# Designing a minibinder for an OmpR/PhoB-type domain

A surface that mixes exposed hydrocarbon with charged groups poses a chemical problem: a binder must cover the nonpolar part without depriving nearby charges of water or partners. The target here, an OmpR/PhoB-type domain-containing protein from Acidobacteriota, presented such a surface. All structures and binding outcomes described here came from computation, not measurement.

Target sequence: MPKSYSFGDFTIDLDRGCLVRAGEEVKLRPKVYEALKYLIENNNRLVSKEELIRAIWPASFVTDDSLVQCLVEVRRALGDEAQRCIKTVPRRGYMFIAEVNRVSLPRFDETSPVTLLSRSNQRSYRLP

Starting binder: PSEEEIKEIALRRIKEIYGDLPEEVLDKMRRNMSAKELVEMVEMLKSLSPEELKELKEKVKKYVDEGEISEAFLYMFDVRFERKQ

The two are predicted to dock like this:
């Protein structure tokens, strides 16, 4: 499970549920945050208006204007980077096109066989 | 003047400069942009050469002709940022 997504000068901090630029939080309404996060999680894949609406408002009927307002607020938050991040594809939808770096929690695994074989001489919090 | 009065003045100026802006796109601007952003849109449109305005209108028309009103609005919204850079 990723801890964060980074693109350009921005980071989505999944633990805090916020957008950060250069170390400072960029305030987003919850639905705006969810719209941005969804596009990033599906980067380089076309996402239709209908798919976005269902993702952001799964239990509600909302109009196209609700989505438009979220996308306006996403673009406003990204400022001069917006066009490098989100592409409108006519008749099809929207796509997040910036390069996304996904920072994951480290997998807990022992990659060194020597470490496992030598455990009799080392304290291990997992066994003995 | 109130925020709403400033918005309506800016929207009127946008219509005057653009000439044939579809009302549906203008409605999106009214609903989704602050007074400050609408004034910025006026300034962006005023800064365009006749050729640049023609190009903008051609792109917006392509979206509108395909029934993509929201996308036409978003395109115009984004052009402001390009001109401010």
């Amino acid at each position: 499970m990723p801890k964060s997504y980074s693109f350009g000068d921005f980071t989505i901090d999944l633990d805090r549920g916020c957008l950060v630029r250069a170390g400072e939080e960029v305030k987003l309404r919850p639905k705006v945050y969810e719209a941005l996060k969804y596009l990033i999680e599906n980067n380089n894949r076309l996402v239709s208006k209908e798919e976005l609406i269902r993702a952001i408002w799964p239990a509600s009927f909302v109009t196209d204007d609700s989505l438009v307002q979220c996308l306006v607020e996403v673009r406003r938050a990204l400022g001069d980077e917006a066009q490098r991040c989100i592409k409108t594809v006519p008749r099809r939808g929207y796509m997040f096109i910036a390069e996304v770096n996904r920072v994951s929690l480290p997998r807990f695994d022992e990659t060194s066989p020597v470490t496992l074989l030598s455990r009799s001489n080392q304290r291990s919090y997992r066994l003995p | 003047p109130s925020e709403e009065e400033i918005k309506e003045i800016a929207l009127r100026r946008i219509k005057e400069i653009y000439g044939d802006l579809p009302e549906e796109v203008l409605d999106k601007m009214r609903r989704n942009m602050s007074a400050k952003e609408l004034v910025e849109m006026v300034e962006m449109l005023k800064s365009l050469s006749p050729e640049e305005l023609k190009e903008l209108k051609e792109k917006v028309k392509k979206y509108v002709d395909e029934g993509e009103i929201s996308e036409a609005f978003l395109y115009m919204f984004d052009v402001r940022f390009e001109r401010k850079q």

Helix 5 of the 85-residue binder lay across target V68, L71 and V72, a nonpolar patch flanked by target D65, R75 and R76. Each mutant was built from, and compared with, the current lead, meaning the best design up to that point. Residues belong to the binder unless identified as the target's.

## The loop contact and helix 5

The first mutant combined E66A, in helix 4, with E68A, in the following loop. E66 had rested against target R91, while E68 had touched target P90 and R91 and hydrogen-bonded to the latter's backbone. The mutant was a poorer predicted binder and could not be placed reliably on the target. Acidic groups near the arginine may have helped orient the binder, although the two substitutions were not tested apart.

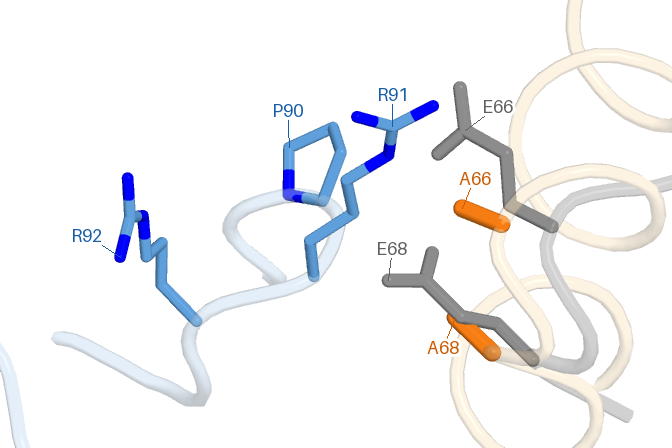
E66A and E68A beside target P90, R91 and R92, with old side chains in gray, new ones in orange and target residues in blue. Here and below, any dashes link polar atoms that lie close in one sampled model; the text follows the consensus of the predictions, so the two can differ.

L74Y and F81Q were made together in helix 5. L74 had contacted target L71, V72, R75 and Y94, and F81 had lain against target R76 and G79. The modelled interface improved greatly, making this the current lead. Y74 touched target V68, L71, R75 and Y94, while Q81 hydrogen-bonded to the backbone of target R75 and G79. A broader ring and a partner for exposed backbone could both have helped, outweighing a lost hydrogen bond between S70 and target D64, but neither could be credited alone.

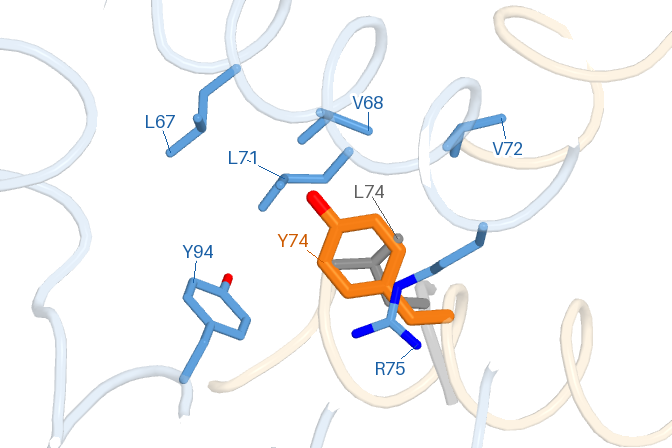
L74Y among target L67, V68, L71, V72, R75 and Y94.

E82A shortened a helix 5 glutamate that, in the current lead, only grazed target D80, Q83 and R84. The result was a much poorer predicted binder. Alanine just brushed target D80, and elsewhere Q81 lost its backbone partners and E71 its hydrogen bond to target Y94. The glutamate's sparse contacts hardly explained so large an effect; perhaps its charge helped seat this end of the helix.

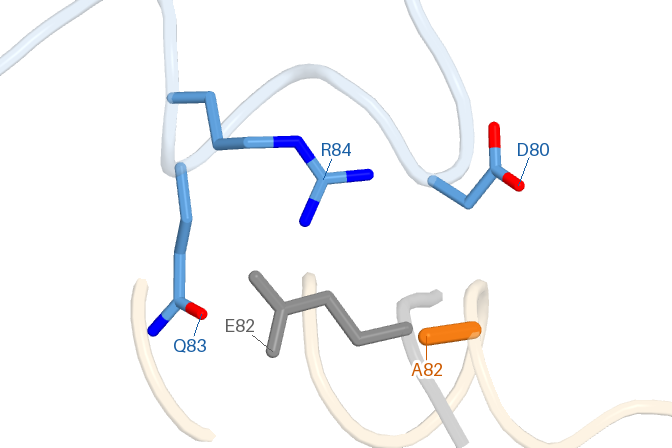
E82A near target D80, Q83 and R84.

Next came F77K with Q81E. F77 had covered target V72, R75 and R76, one helical turn from Q81 and its hydrogen bonds to the target backbone. The modelled interface deteriorated sharply, and no dependable bound arrangement emerged. Lysine would have brought charge onto nonpolar surface, and glutamate lacks glutamine's ability to donate to backbone carbonyls, so either might have been responsible.

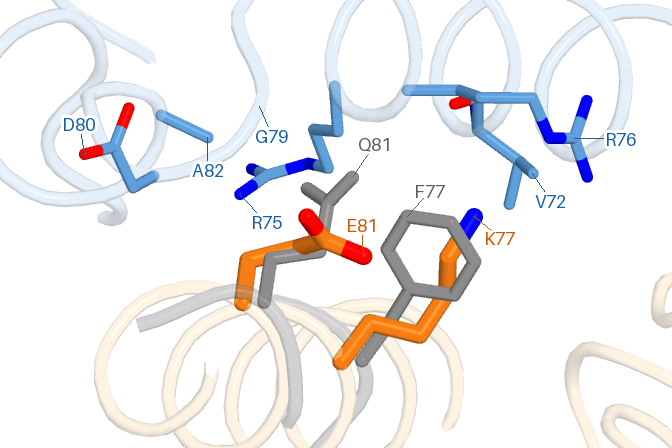
F77K and Q81E, overlaid on the earlier design's pose, near target V72, R75, R76 and G79.

## Helices 2 and 5 around the nonpolar patch

In helix 2, N32F replaced an asparagine whose contact had been a backbone hydrogen bond with target R76. This mutant was a better predicted binder and became the current lead. F32 kept that bond and added packing against target D65, V68 and Q69, probably extending the buried surface without sacrificing an existing interaction.

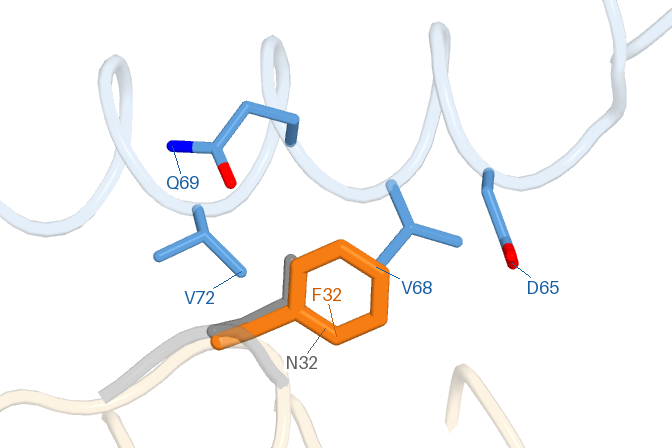
N32F with target D65, V68, Q69 and V72.

Y74Q put an amide in place of the ring that now spanned target V68, L71, V72, R75 and Y94. It gave a far poorer predicted binder. Glutamine hydrogen-bonded to target R75 and Y94 but packed only against the arginine. Those bonds, and a salt bridge gained between E71 and target K49, apparently could not repay the loss of nonpolar contact.

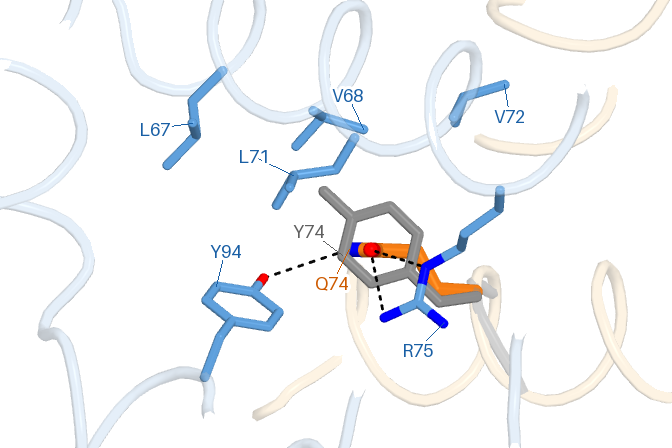
Y74Q facing target V68, L71, V72, R75 and Y94.

F77L exchanged the ring lying over target V72, R75 and R76 for a smaller, branched side chain. The modelled interface deteriorated markedly. Leucine scarcely reached target V72, and Y74, Y75 and D78 each lost some packing. Hydrophobic character alone seemed insufficient here without the ring's reach and flat face.

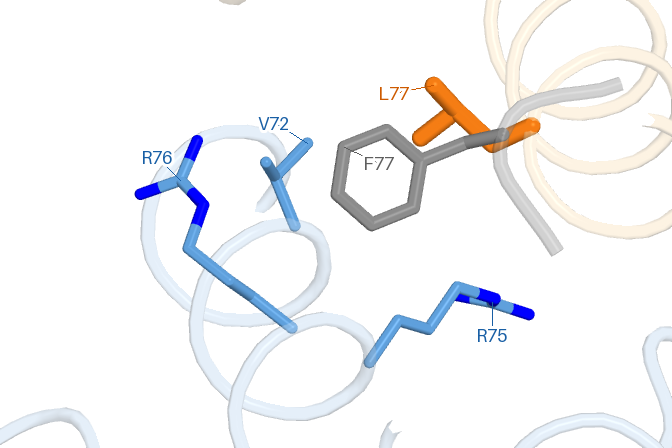
F77L opposite target V72, R75 and R76.

With Y74K, lysine replaced the tyrosine covering the nonpolar patch and target R75 and Y94. This was a much poorer predicted binder. K74 lay along target R75 and hydrogen-bonded to target Y94, but no longer packed against the valines or leucine. As with glutamine, a flexible chain with a polar tip appeared to be no substitute for a broad ring.

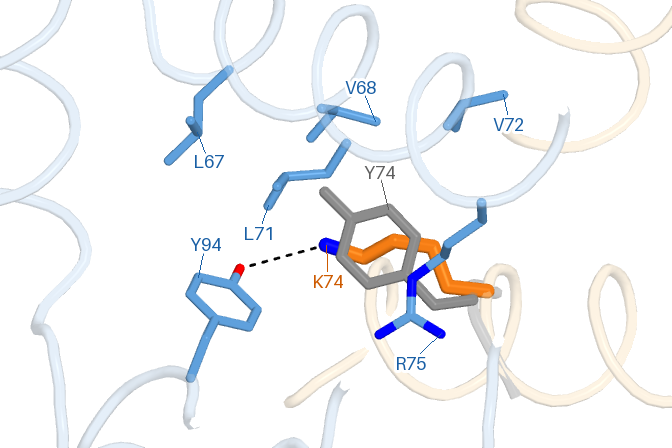
Y74K amid target V68, L71, V72, R75 and Y94.

F32K introduced a positive charge where phenylalanine had met target D65, V68 and Q69. A large deterioration of the modelled interface followed. Lysine found no stable partner, the binder shifted, and Y75 lost contact with target Q83. The nearby aspartate had not guaranteed a salt bridge, and the ring had probably helped hold the binder in position.

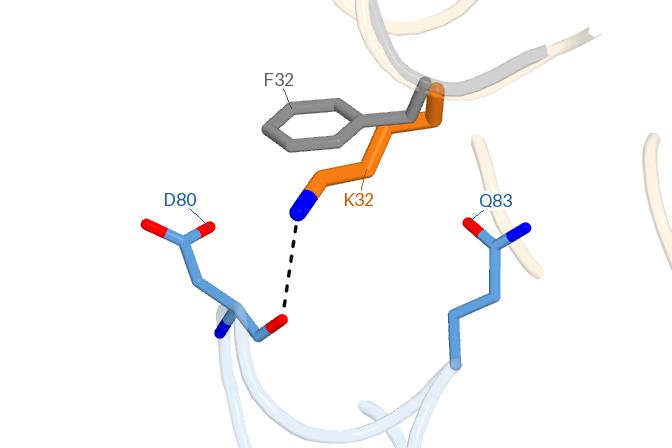
F32K, with the old binder overlaid on the new pose and target D80 and Q83 drawn.

Another mutant paired F32L with E66D. F32 had packed against target D65, V68 and Q69, and E66 had shared a backbone hydrogen bond with target R91. The pair made a far poorer predicted binder. D66 formed a salt bridge with target R91, while L32 kept its backbone bond but packed only against target Q69. Reduced coverage at position 32 was a plausible cause, though a cost from E66D could not be excluded.

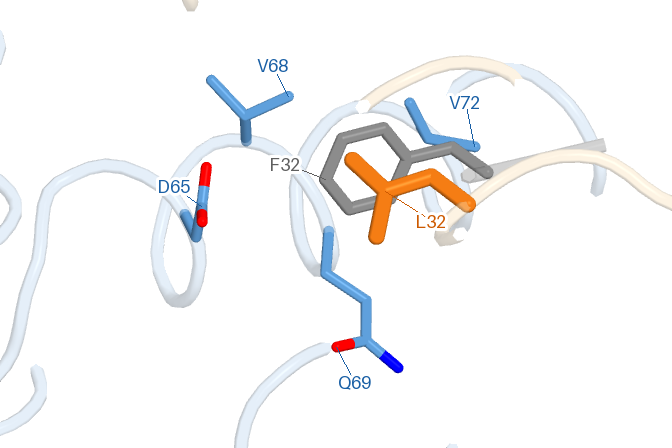
F32L beside target D65, V68, Q69 and V72.

K28F, a turn from F32 in helix 2, replaced a lysine that had formed a salt bridge with target D65. The modelled interface improved, and the substitution joined the current lead. F28 settled against target V68. Farther away, E68 traded its contacts with target R91 for a salt bridge to target K49, and E71 bonded to the backbone of target R91. Covering the valine may have been worth more than an exposed ion pair, especially with R31 still paired to target D65.

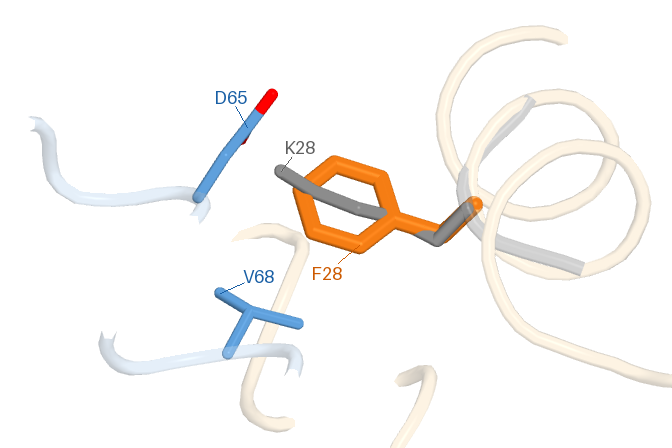
K28F next to target D65 and V68.

## The rim of the patch and its polar neighbours

D78L removed a helix 5 aspartate that had touched target Q83 and formed a salt bridge with target R75. The mutant was a much poorer predicted binder. Leucine packed against target R75 and T88, while Y63 and E71 lost contact with that threonine. Unlike the substitution at position 28, this one probably left a partly covered target charge without a counter-charge.

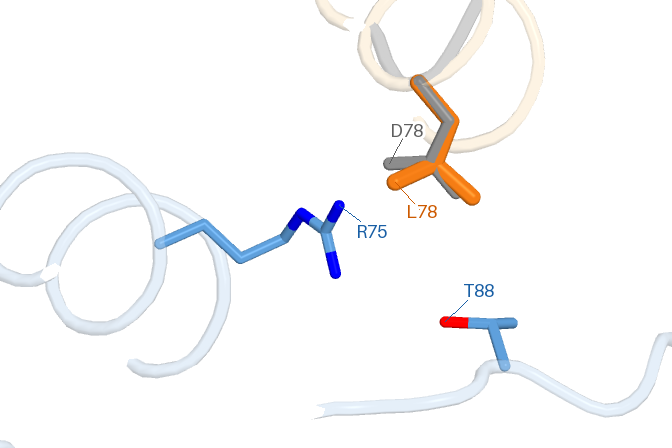
D78L near target R75 and T88, with the old binder overlaid on the new pose.

F73W enlarged a helix 5 ring that had rested on target V72. The modelled interface deteriorated substantially. Tryptophan touched the same valine and nothing new, while Y74 lost contact with it and both E71 and E82 lost hydrogen bonding. The extra bulk may have disturbed how the whole helix sat.

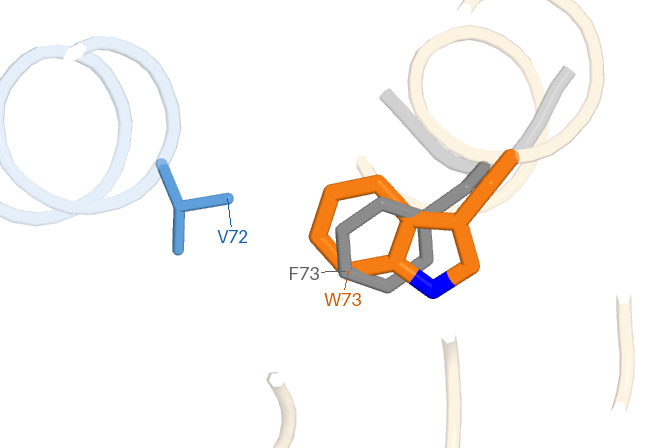
F73W against target V72.

F32V placed a short, branched side chain where the ring had contacted target D65, V68 and Q69. A far poorer predicted binder resulted. Valine retained the backbone bond and touched target Q69 and V72, but missed target D65 and V68. Of the residues tried here, only phenylalanine reached those two, which likely explained its advantage.

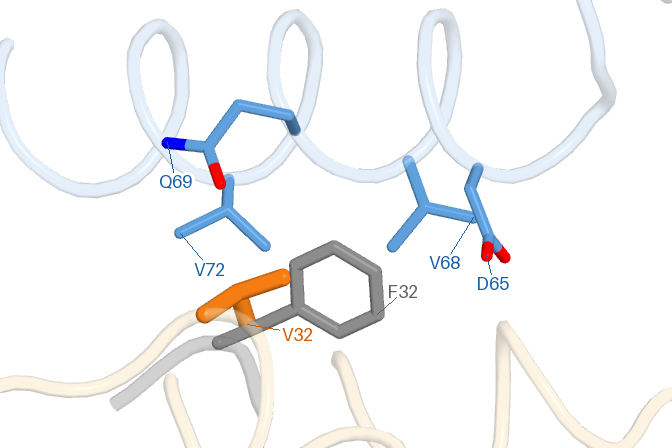
F32V alongside target D65, V68, Q69 and V72.

R31T took away the helix 2 arginine that had formed a salt bridge with target D65. The modelled interface deteriorated severely. Threonine made no persistent target contact, and Y63 and E71 lost interactions elsewhere. With K28 already replaced, the target aspartate had presumably lost its remaining positive partner.

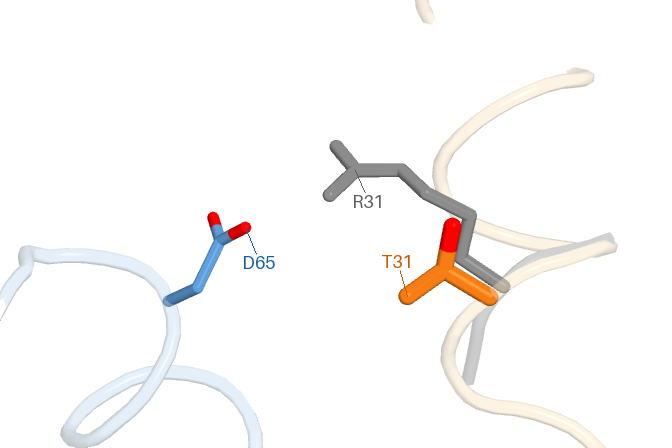
R31T near target D65.

E82D kept the charge but removed a methylene from a residue that by now hydrogen-bonded to target Q83 and formed a salt bridge with target R84. It yielded a poorer predicted binder. Aspartate preserved the salt bridge but not the hydrogen bond, and contacts around E68 and E71 rearranged. Set beside the larger penalty for alanine in an earlier lead, this suggested that both charge and reach mattered.

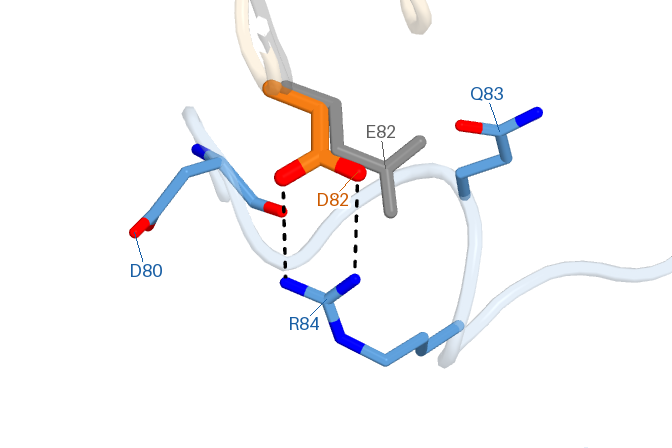
E82D with target D80, Q83 and R84.

G67Y was combined with F77Y. The loop glycine had only skimmed target P90 and R91, whereas F77 had lain across target V72, R75 and R76. Together the substitutions produced a much poorer predicted binder. Y67 packed against target P90 and R91, and Y77 kept the ring's contacts while adding a hydrogen bond to target R76. However, Y63, Y74 and E82 each lost an interaction, so local gains may have come at the expense of overall fit. Which tyrosine was responsible remained unresolved.

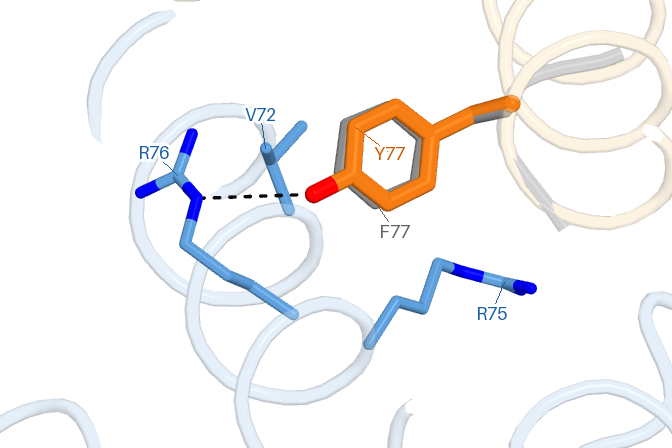
F77Y over target V72, R75 and R76.

## The interface as a whole

The best design carried K28F, N32F, L74Y and F81Q. It was a far better predicted binder than the starting design, and its interface was modelled with confidence.

Final binder: PSEEEIKEIALRRIKEIYGDLPEEVLDFMRRFMSAKELVEMVEMLKSLSPEELKELKEKVKKYVDEGEISEAFYYMFDVRQERKQ

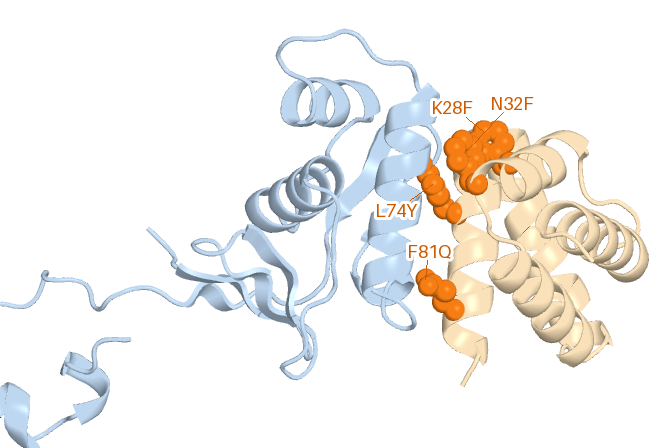
The final complex, with the target in pale blue, the binder in pale orange and side chains that differ from the start as orange spheres.

The predictions favored aromatic cover over target V68, L71 and V72 and the adjoining arginines: tyrosine at binder position 74 and phenylalanine at 28, 32, 73 and 77. Around that centre they favored matched charges, with R31 facing target D65, D78 facing target R75, and E82 long enough to reach both target Q83 and R84. Glutamine at 81 and the glutamates at 66 and 68 also appeared suitable, though that evidence came only from paired substitutions.

The changes to avoid, by the same predictions, were smaller aliphatic or flexible polar residues in place of the rings at 32, 74 and 77, extra bulk at 73, and removal of a target charge's only partner. An added hydrogen bond or salt bridge generally did not compensate for lost packing over the nonpolar patch.